The starting design is a nanobody that lies along a strand of plastocyanin from Rhodobacterales, pairing with it backbone to backbone. All structures and outcomes here are computed predictions, and none comes from an experiment.

Target sequence: MFTRRNLLKTALMLPALSFLRPSAAEAAEHKVRMQSMRFSPVTLTIKAGDSVVFENRGPMEHTATAKDKSWDTGNLRKGKSATITFPNKGTFKYDCRWHSAMQGTIIVE

Starting nanobody: QLQLVESGGGLVQAGGSMRLSCAASRNTDGYRMGWHRQAPGKQRELVAKIFNGFTVTADSVKGRFTISRDNTKNTVYLQMNSLKVEDTAVYYCAAEKVSSDLDYWGQGTQVTVSS

Structure prediction before any mutation:
Amino acid sequence: MFTRRNLLKTALMLPALSFLRPSAAEAAEHKVRMQSMRFSPVTLTIKAGDSVVFENRGPMEHTATAKDKSWDTGNLRKGKSATITFPNKGTFKYDCRWHSAMQGTIIVE
Amino acid sequence: QLQLVESGGGLVQAGGSMRLSCAASRNTDGYRMGWHRQAPGKQRELVAKIFNGFTVTADSVKGRFTISRDNTKNTVYLQMNSLKVEDTAVYYCAAEKVSSDLDYWGQGTQVTVSS
């Protein structure tokens, strides 16, 4: 007595093993405040993949604009913020487009 | 003569997700690519920009919207999650040539978020 087996296509979707993922270091978020015609802190060291929130706490409009032009917050009015993610290692000098004496540095390790 | 064509807009319920695409007519090396939006009665505002892996994200969409770029397709994407009625706007793709005043804009795509 021989049973012929019909090949049923079984769509057995195994759930992803998301809870077995290796632990990865979480990207950190840092803040630079724009106030009193200064970036605070003037120099900030972060790791590749981290982000920086540029927050304008002063009454004048400001930007944070990389001197190599690789990134730019655009114009930030009082109380406005923008977040920039830094993917790769490097040293990024920047200033305000309107106030060239306003200088800062992001060091990405 | 860079042409930008947006797609992927439409109607979505609040809390939903949507992905916009922007196809460029040629290679976009040397351009900051980005998304702006204009809601009825409001000024056009930056949503997100990308250049050489650097991303800039407006505070109003932080944590909800993600910009990405596929250079092999000359295409920029905006992934929009956790959509709110306040996200209802015309979304424009833009290309800003670095070190110049040359900007190129798409025609825009409507995104409507219903409650």
């Amino acid at each position: 007595m021989f049973t012929r087996r019909n090949l049923l296509k079984t769509a057995l979707m195994l759930p992803a093993l998301s809870f077995l993922r290796p632990s990865a270091a979480e990207a950190a978020e840092h803040k630079v405040r724009m106030q009193s015609m200064r970036f605070s802190p003037v120099t900030l060291t972060i790791k590749a993949g981290d982000s920086v929130v540029f927050e304008n706490r002063g009454p004048m409009e400001h930007t944070a604009t990389a001197k190599d032009k690789s990134w730019d917050t655009g114009n930030l009015r009082k109380g406005k913020s923008a977040t920039i993610t830094f993917p790769n290692k490097g040293t990024f000098k920047y200033d305000c487009r309107w106030h060239s004496a306003m200088q800062g540095t992001i060091i990405v390790e | 003569q860079l042409q930008l064509v947006e797609s992927g807009g439409g109607l979505v319920q609040a809390g939903g997700s949507m992905r916009l695409s922007c196809a460029a007519s040629r290679n976009t090396d040397g351009y900051r690519m980005g998304w702006h939006r204009q809601a009825p009665g409001k000024q056009r505002e930056l949503v997100a920009k990308i250049f050489n892996g650097f991303t800039v994200t407006a505070d109003s969409v932080k944590g909800r919207f993600t910009i990405s770029r596929d250079n092999t397709k000359n295409t920029v994407y905006l992934q929009m999650n956790s959509l709110k009625v306040e996200d209802t706007a015309v979304y424009y793709c833009a290309a800003e040539k670095v070190s110049s005043d040359l900007d190129y804009w798409g025609q825009g795509t409507q995104v409507t978020v219903s409650s």

Residues are numbered sequentially along each chain, not by an antibody scheme. In the binder's CDR2, Thr55 and Thr57 form backbone hydrogen bonds with target Thr85 and Thr83, while Phe54 lies against a largely hydrophobic patch around target Trp71 and Phe92. Binder Lys49 and Lys62 make salt bridges with target Asp72 and Glu29, respectively, and CDR1 and CDR3 reach target Lys69.

## Step 1: Positions 52 and 53

Mutating binder Asn52 to Ile and Gly53 to Phe makes predicted binding far weaker. Both original residues only graze the target near Pro87. The variant cannot be placed reliably, so its contacts offer no explanation, and the starting design remains the running best.

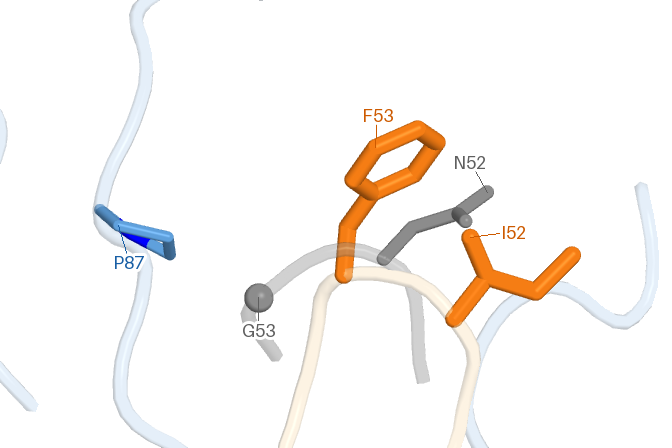
Asn52 to Ile and Gly53 to Phe near target Pro87, with old side chains gray, new ones orange and target residues blue. In every panel, a dashed line is a polar contact in that particular model; only those that persist from model to model count as bonds in the text.

## Step 2: Position 54

With binder Phe54 changed to Ile, the design ranks higher and becomes the running best. Isoleucine keeps the contacts with target Trp71, Phe86 and Phe92 while giving up Ser70 and Pro87. A compact, branched hydrophobe may fit this aromatic patch more comfortably than another ring.

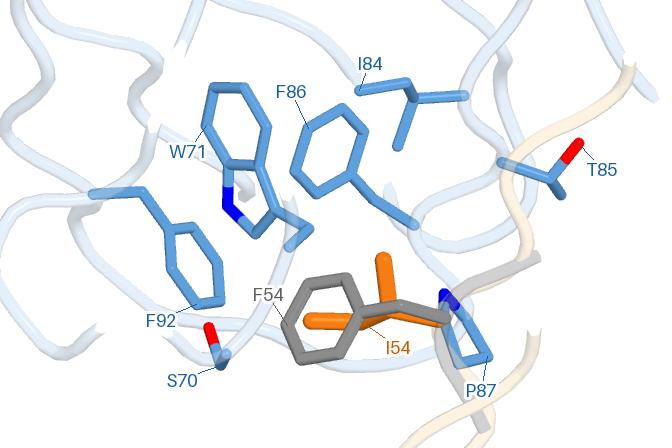
Phe54 to Ile among target Trp71, Phe86, Pro87 and Phe92.

## Step 3: Positions 51 and 56

Binder Phe51 to Gln and Val56 to Leu together come out far behind in the prediction and are dropped. Beforehand, Phe51 rests against target Ser70 and Val56 against Ile84. No dependable pose emerges afterward, leaving the cause open.

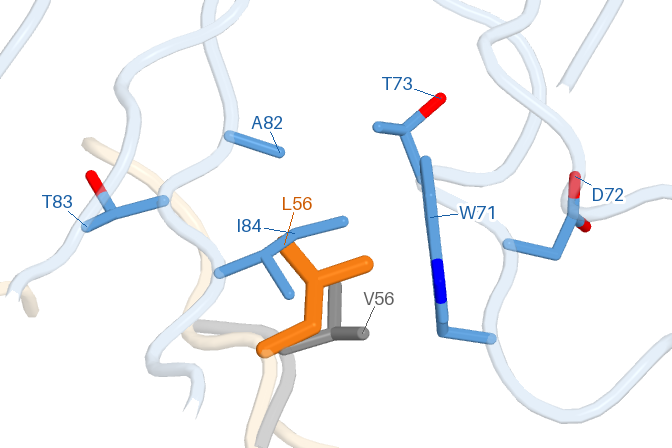
Val56 to Leu near target Asp72 and Ile84, with the variant overlaid on the earlier pose.

## Step 4: Positions 54 and 57

Returning binder Ile54 to Phe while mutating Thr57 to Tyr ranks far lower, so neither is kept. The phenyl ring regains target Ser70 and Pro87. Tyrosine preserves the backbone bond to target Thr83, which also gains a hydrogen bond from binder Lys62. Reversing step 2 probably contributes to the loss, but tyrosine's share is not isolated.

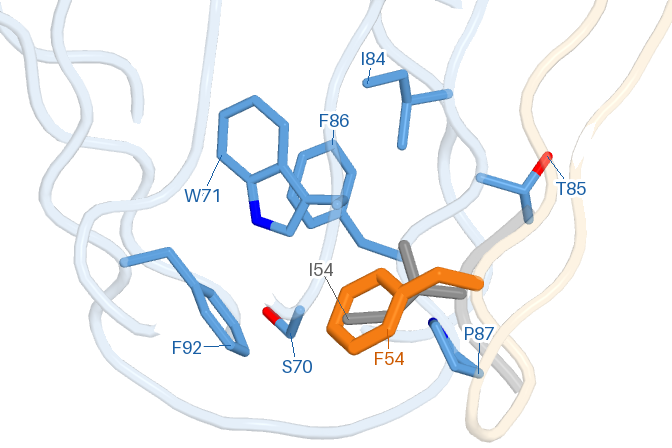
Ile54 to Phe beside target Ser70, Trp71, Pro87 and Phe92.

## Step 5: Positions 53 and 55

After binder Gly53 to Leu and Thr55 to Val, predicted binding is much weaker, and the running best stands. Leucine leans on target Pro87, valine keeps the backbone bond to Thr85, and hydrogen bonds appear from binder Gln43 to target Arg77 and binder Lys62 to target Thr83. These added contacts do not explain the decline.

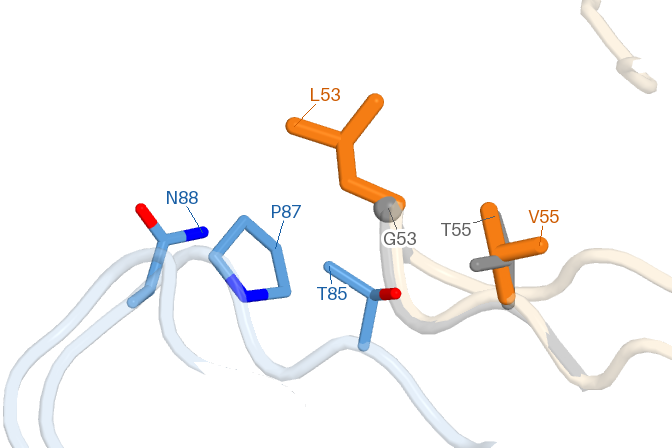
Gly53 to Leu and Thr55 to Val near target Thr85, Pro87 and Asn88.

## Step 6: Position 53

Binder Gly53 to Asp, made alone, ranks lower and is discarded. Either residue merely brushes target Thr85 and Pro87. Glycine allows backbone angles that strain other residues, so this turn may depend on it, an inference consistent with steps 1 and 5.

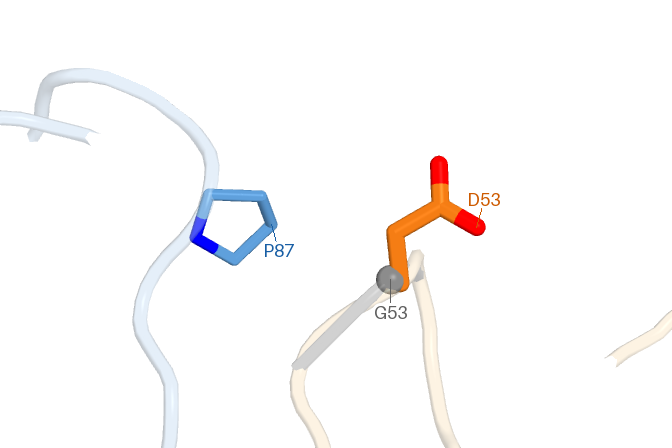
Gly53 to Asp beside target Pro87.

## Step 7: Positions 57 and 58

Binder Thr57 to Val with Ala58 to Thr comes out ahead in the prediction, and both enter the running best. Valine maintains the backbone bond to target Thr83. Thr58 lightly touches target Ser81, whereas alanine has no lasting contact. That touch may help, though neither mutation can be credited alone.

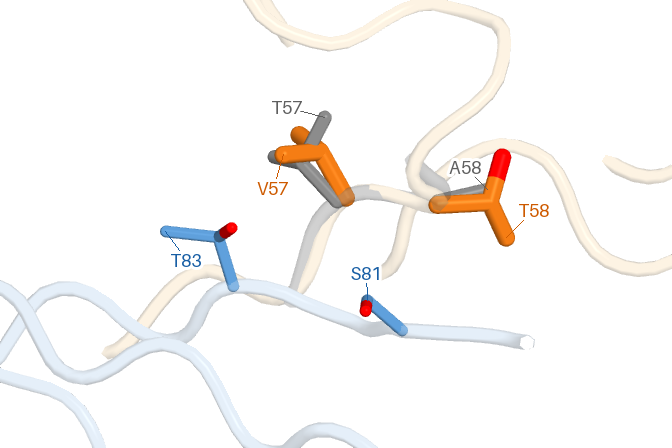
Thr57 to Val and Ala58 to Thr along target Ser81 and Thr83.

## Step 8: Positions 49 and 57

Mutating binder Lys49 to Ala and Val57 back to Thr gives stronger predicted binding and a new running best. The salt bridge to target Asp72 disappears, the backbone bond to Thr83 persists, and binder Asp59 gains a hydrogen bond to the backbone of target Ser81. The bridge is evidently dispensable here, perhaps because pairing charges scarcely repays stripping away their water, but the two mutations' effects are not separated.

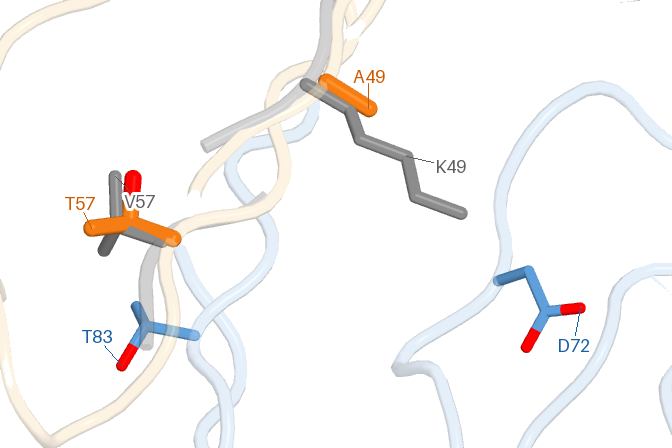
Lys49 to Ala and Val57 to Thr with target Asp72 and Thr83.

## Step 9: Position 101

Binder Asp101 to Glu leaves the ranking about the same and is not adopted. In CDR3, the aspartate only skims target Lys69, and glutamate makes no persistent contact. This peripheral pairing of charges seems to contribute little.

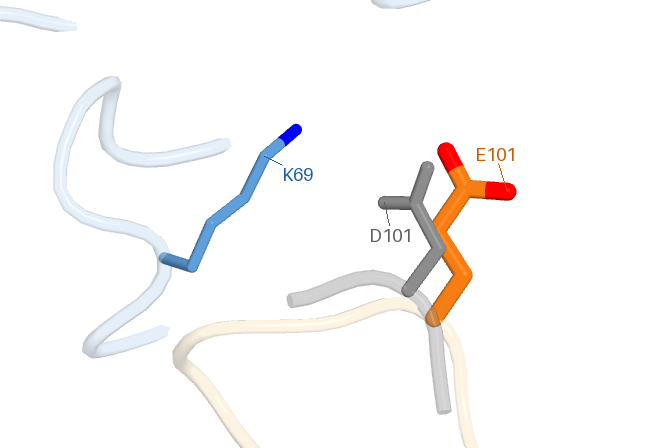
Asp101 to Glu near target Lys69.

## Step 10: Positions 51 and 98

The variant carrying binder Phe51 to Gln and Val98 to Asp ranks lower and is set aside. Gln51 still meets target Ser70, and Asp98 lies against Lys69 without forming a salt bridge. Both mutations replace nonpolar surface with polar groups that may be costly to bury, and either could be responsible.

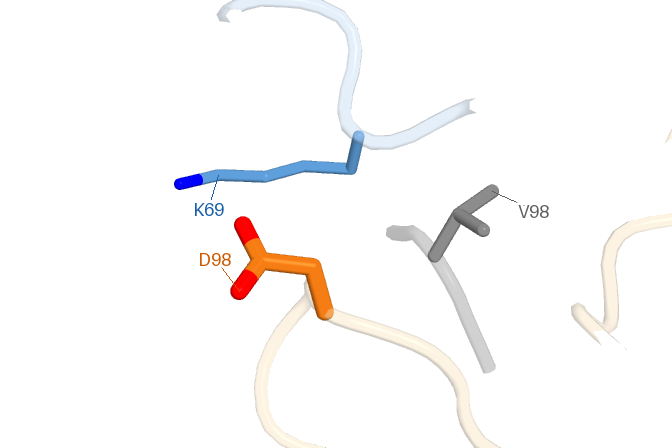
Val98 to Asp beside target Lys69, with the earlier binder overlaid on the new pose.

## Step 11: Positions 32 and 54

Binder Arg32 to Lys and Ile54 to Ala put the design far behind in the prediction, and neither carries forward. Position 32 stays in glancing contact with the target's Lys69 loop, though no longer with Trp71. Ala54 retains target Pro87 but loses Trp71 and Phe92. Uncovering those rings plausibly costs more than is recovered by new hydrogen bonds from binder Asn52 and Thr55 to target Asn88 and Thr85, although Lys32 may also matter.

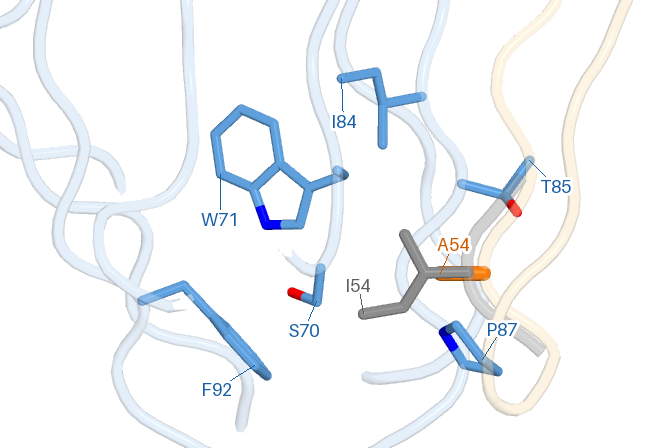
Ile54 to Ala facing target Trp71, Pro87 and Phe92.

## Step 12: Position 57

With binder Thr57 mutated to Met, predicted binding is essentially unchanged, so threonine stays. The hydrogen bond to target Thr83 survives. Because it joins the two backbones, it probably asks little of the side chain.

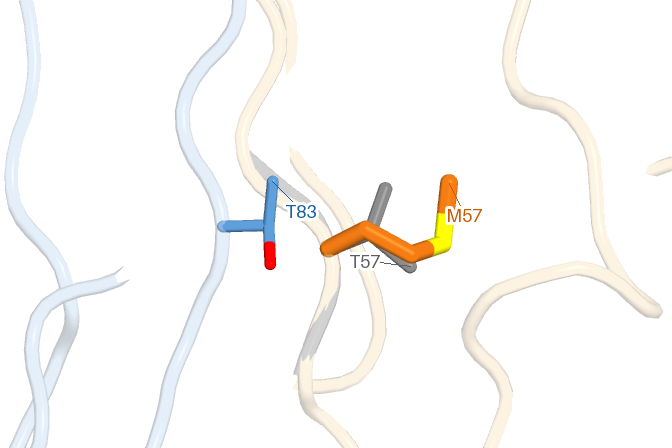
Thr57 to Met opposite target Thr83.

## Step 13: Position 58

Binder Thr58 to Asp ranks about level with the running best and is not retained. Aspartate still grazes target Ser81 but no longer Ala82. Binder Asp59 loses its hydrogen bond to the Ser81 backbone, while binder Val56 picks up target Thr73. These small shifts may offset each other.

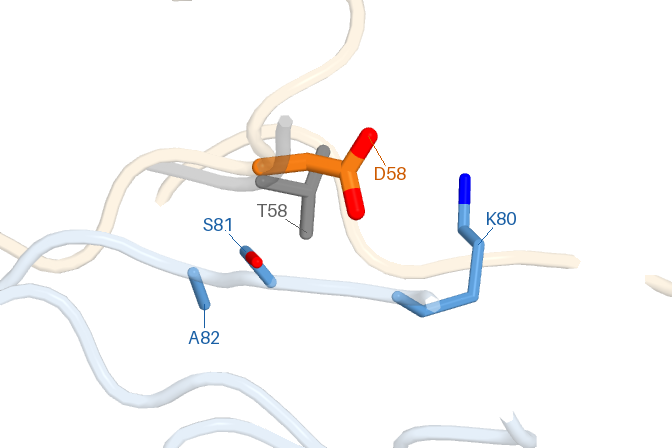
Thr58 to Asp near target Lys80, Ser81 and Ala82.

## Step 14: Positions 51 and 57

Changing binder Phe51 to Tyr and Thr57 to Tyr makes no clear difference to the prediction, and the running best holds. The ring at 51 still covers target Ser70, the backbone bond to Thr83 remains, and the backbone of binder Ser100 gains a hydrogen bond to target Lys69. Both tyrosines appear tolerated, at least together.

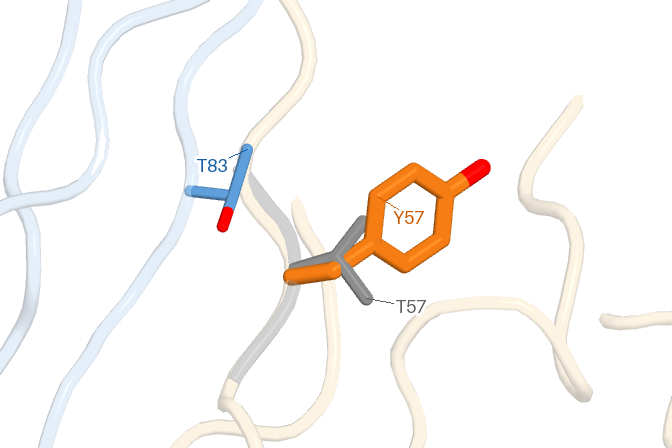
Thr57 to Tyr opposite target Thr83.

## Step 15: Positions 54 and 57 again

Binder Ile54 to Phe and Thr57 to Tyr, now alongside Ala49 and Thr58, give weaker predicted binding and are dropped. Phenylalanine adds target Ser70 and Phe86, and tyrosine keeps the Thr83 bond, but binder Asp59 loses its hydrogen bond to the target Ser81 backbone. Steps 2 and 14 suggest that phenylalanine is the likelier cause, despite its broader contact.

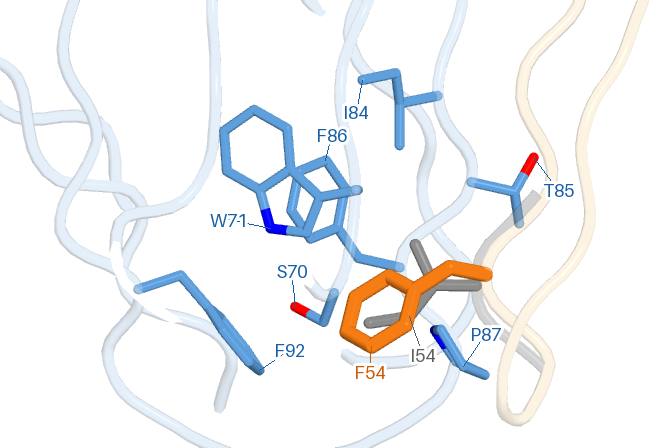
Ile54 to Phe among target Ser70, Trp71, Phe86 and Phe92.

## Step 16: Positions 54 and 98

Combining binder Ile54 to Asn with Val98 to Leu ranks far lower, leaving the running best in place. Asparagine still touches target Trp71 and hydrogen-bonds to the Thr85 backbone, but loses Pro87 and Phe92. Binder Thr55 also gains a bond to Thr85, and Leu98 keeps the contact with target Lys69. A polar amide in the hydrophobic patch is the likelier liability, though it is not tested alone.

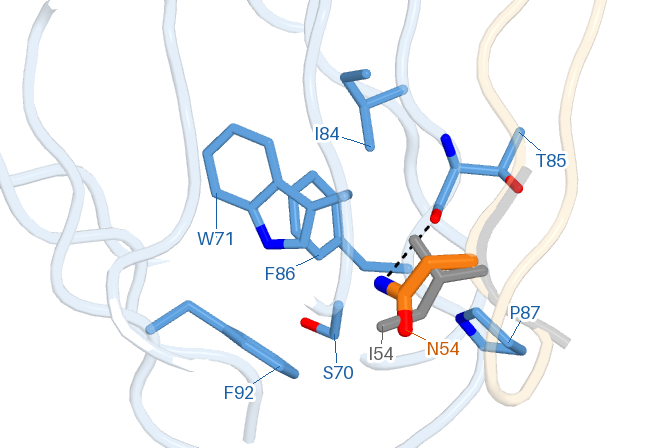
Ile54 to Asn near target Trp71, Thr85, Pro87 and Phe92.

## What the target favors

The best design overall comes from step 8 and ranks far higher than the start. It carries Lys49 to Ala, Phe54 to Ile and Ala58 to Thr.

Final nanobody: QLQLVESGGGLVQAGGSMRLSCAASRNTDGYRMGWHRQAPGKQRELVAAIFNGITVTTDSVKGRFTISRDNTKNTVYLQMNSLKVEDTAVYYCAAEKVSSDLDYWGQGTQVTVSS

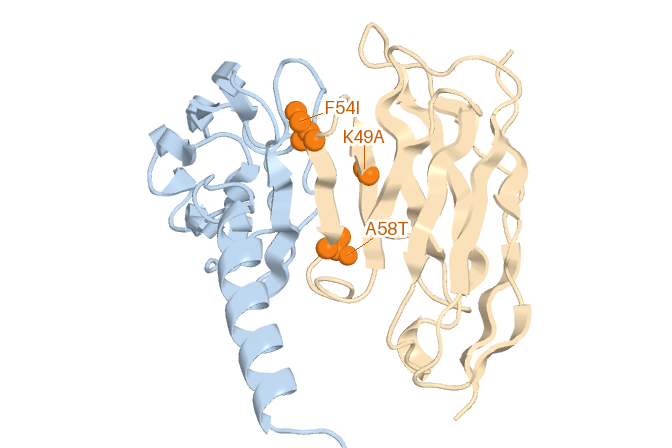
The final complex, with the target pale blue, the binder pale orange and side chains that differ from the start as orange spheres.

The confidently modelled interface rests on backbone pairing of binder Thr55, Thr57 and Asp59 with target Thr85, Thr83 and Ser81. Around it, binder Phe51 meets target Ser70, Val56 meets Asp72 and Ile84, Val98 meets Lys69, and Lys62 forms a salt bridge with Glu29.

The predictions favor a medium-sized, branched hydrophobe at binder position 54, where isoleucine covers target Trp71, Pro87 and Phe92. They also favor glycine at binder position 53 and, less certainly, an aromatic ring at 51. Positions 57 and 58 accept varied side chains, and 49 needs no positive charge. Thr55, Val56 and Val98 are reasonable to keep, although their replacements fall behind only in paired mutations.

The predictions disfavor adding a side chain at 53 or putting phenylalanine at 54, and probably a tiny or polar residue at 54 as well. Extra hydrogen bonds do not appear to compensate for a poor fit against the target's aromatic patch.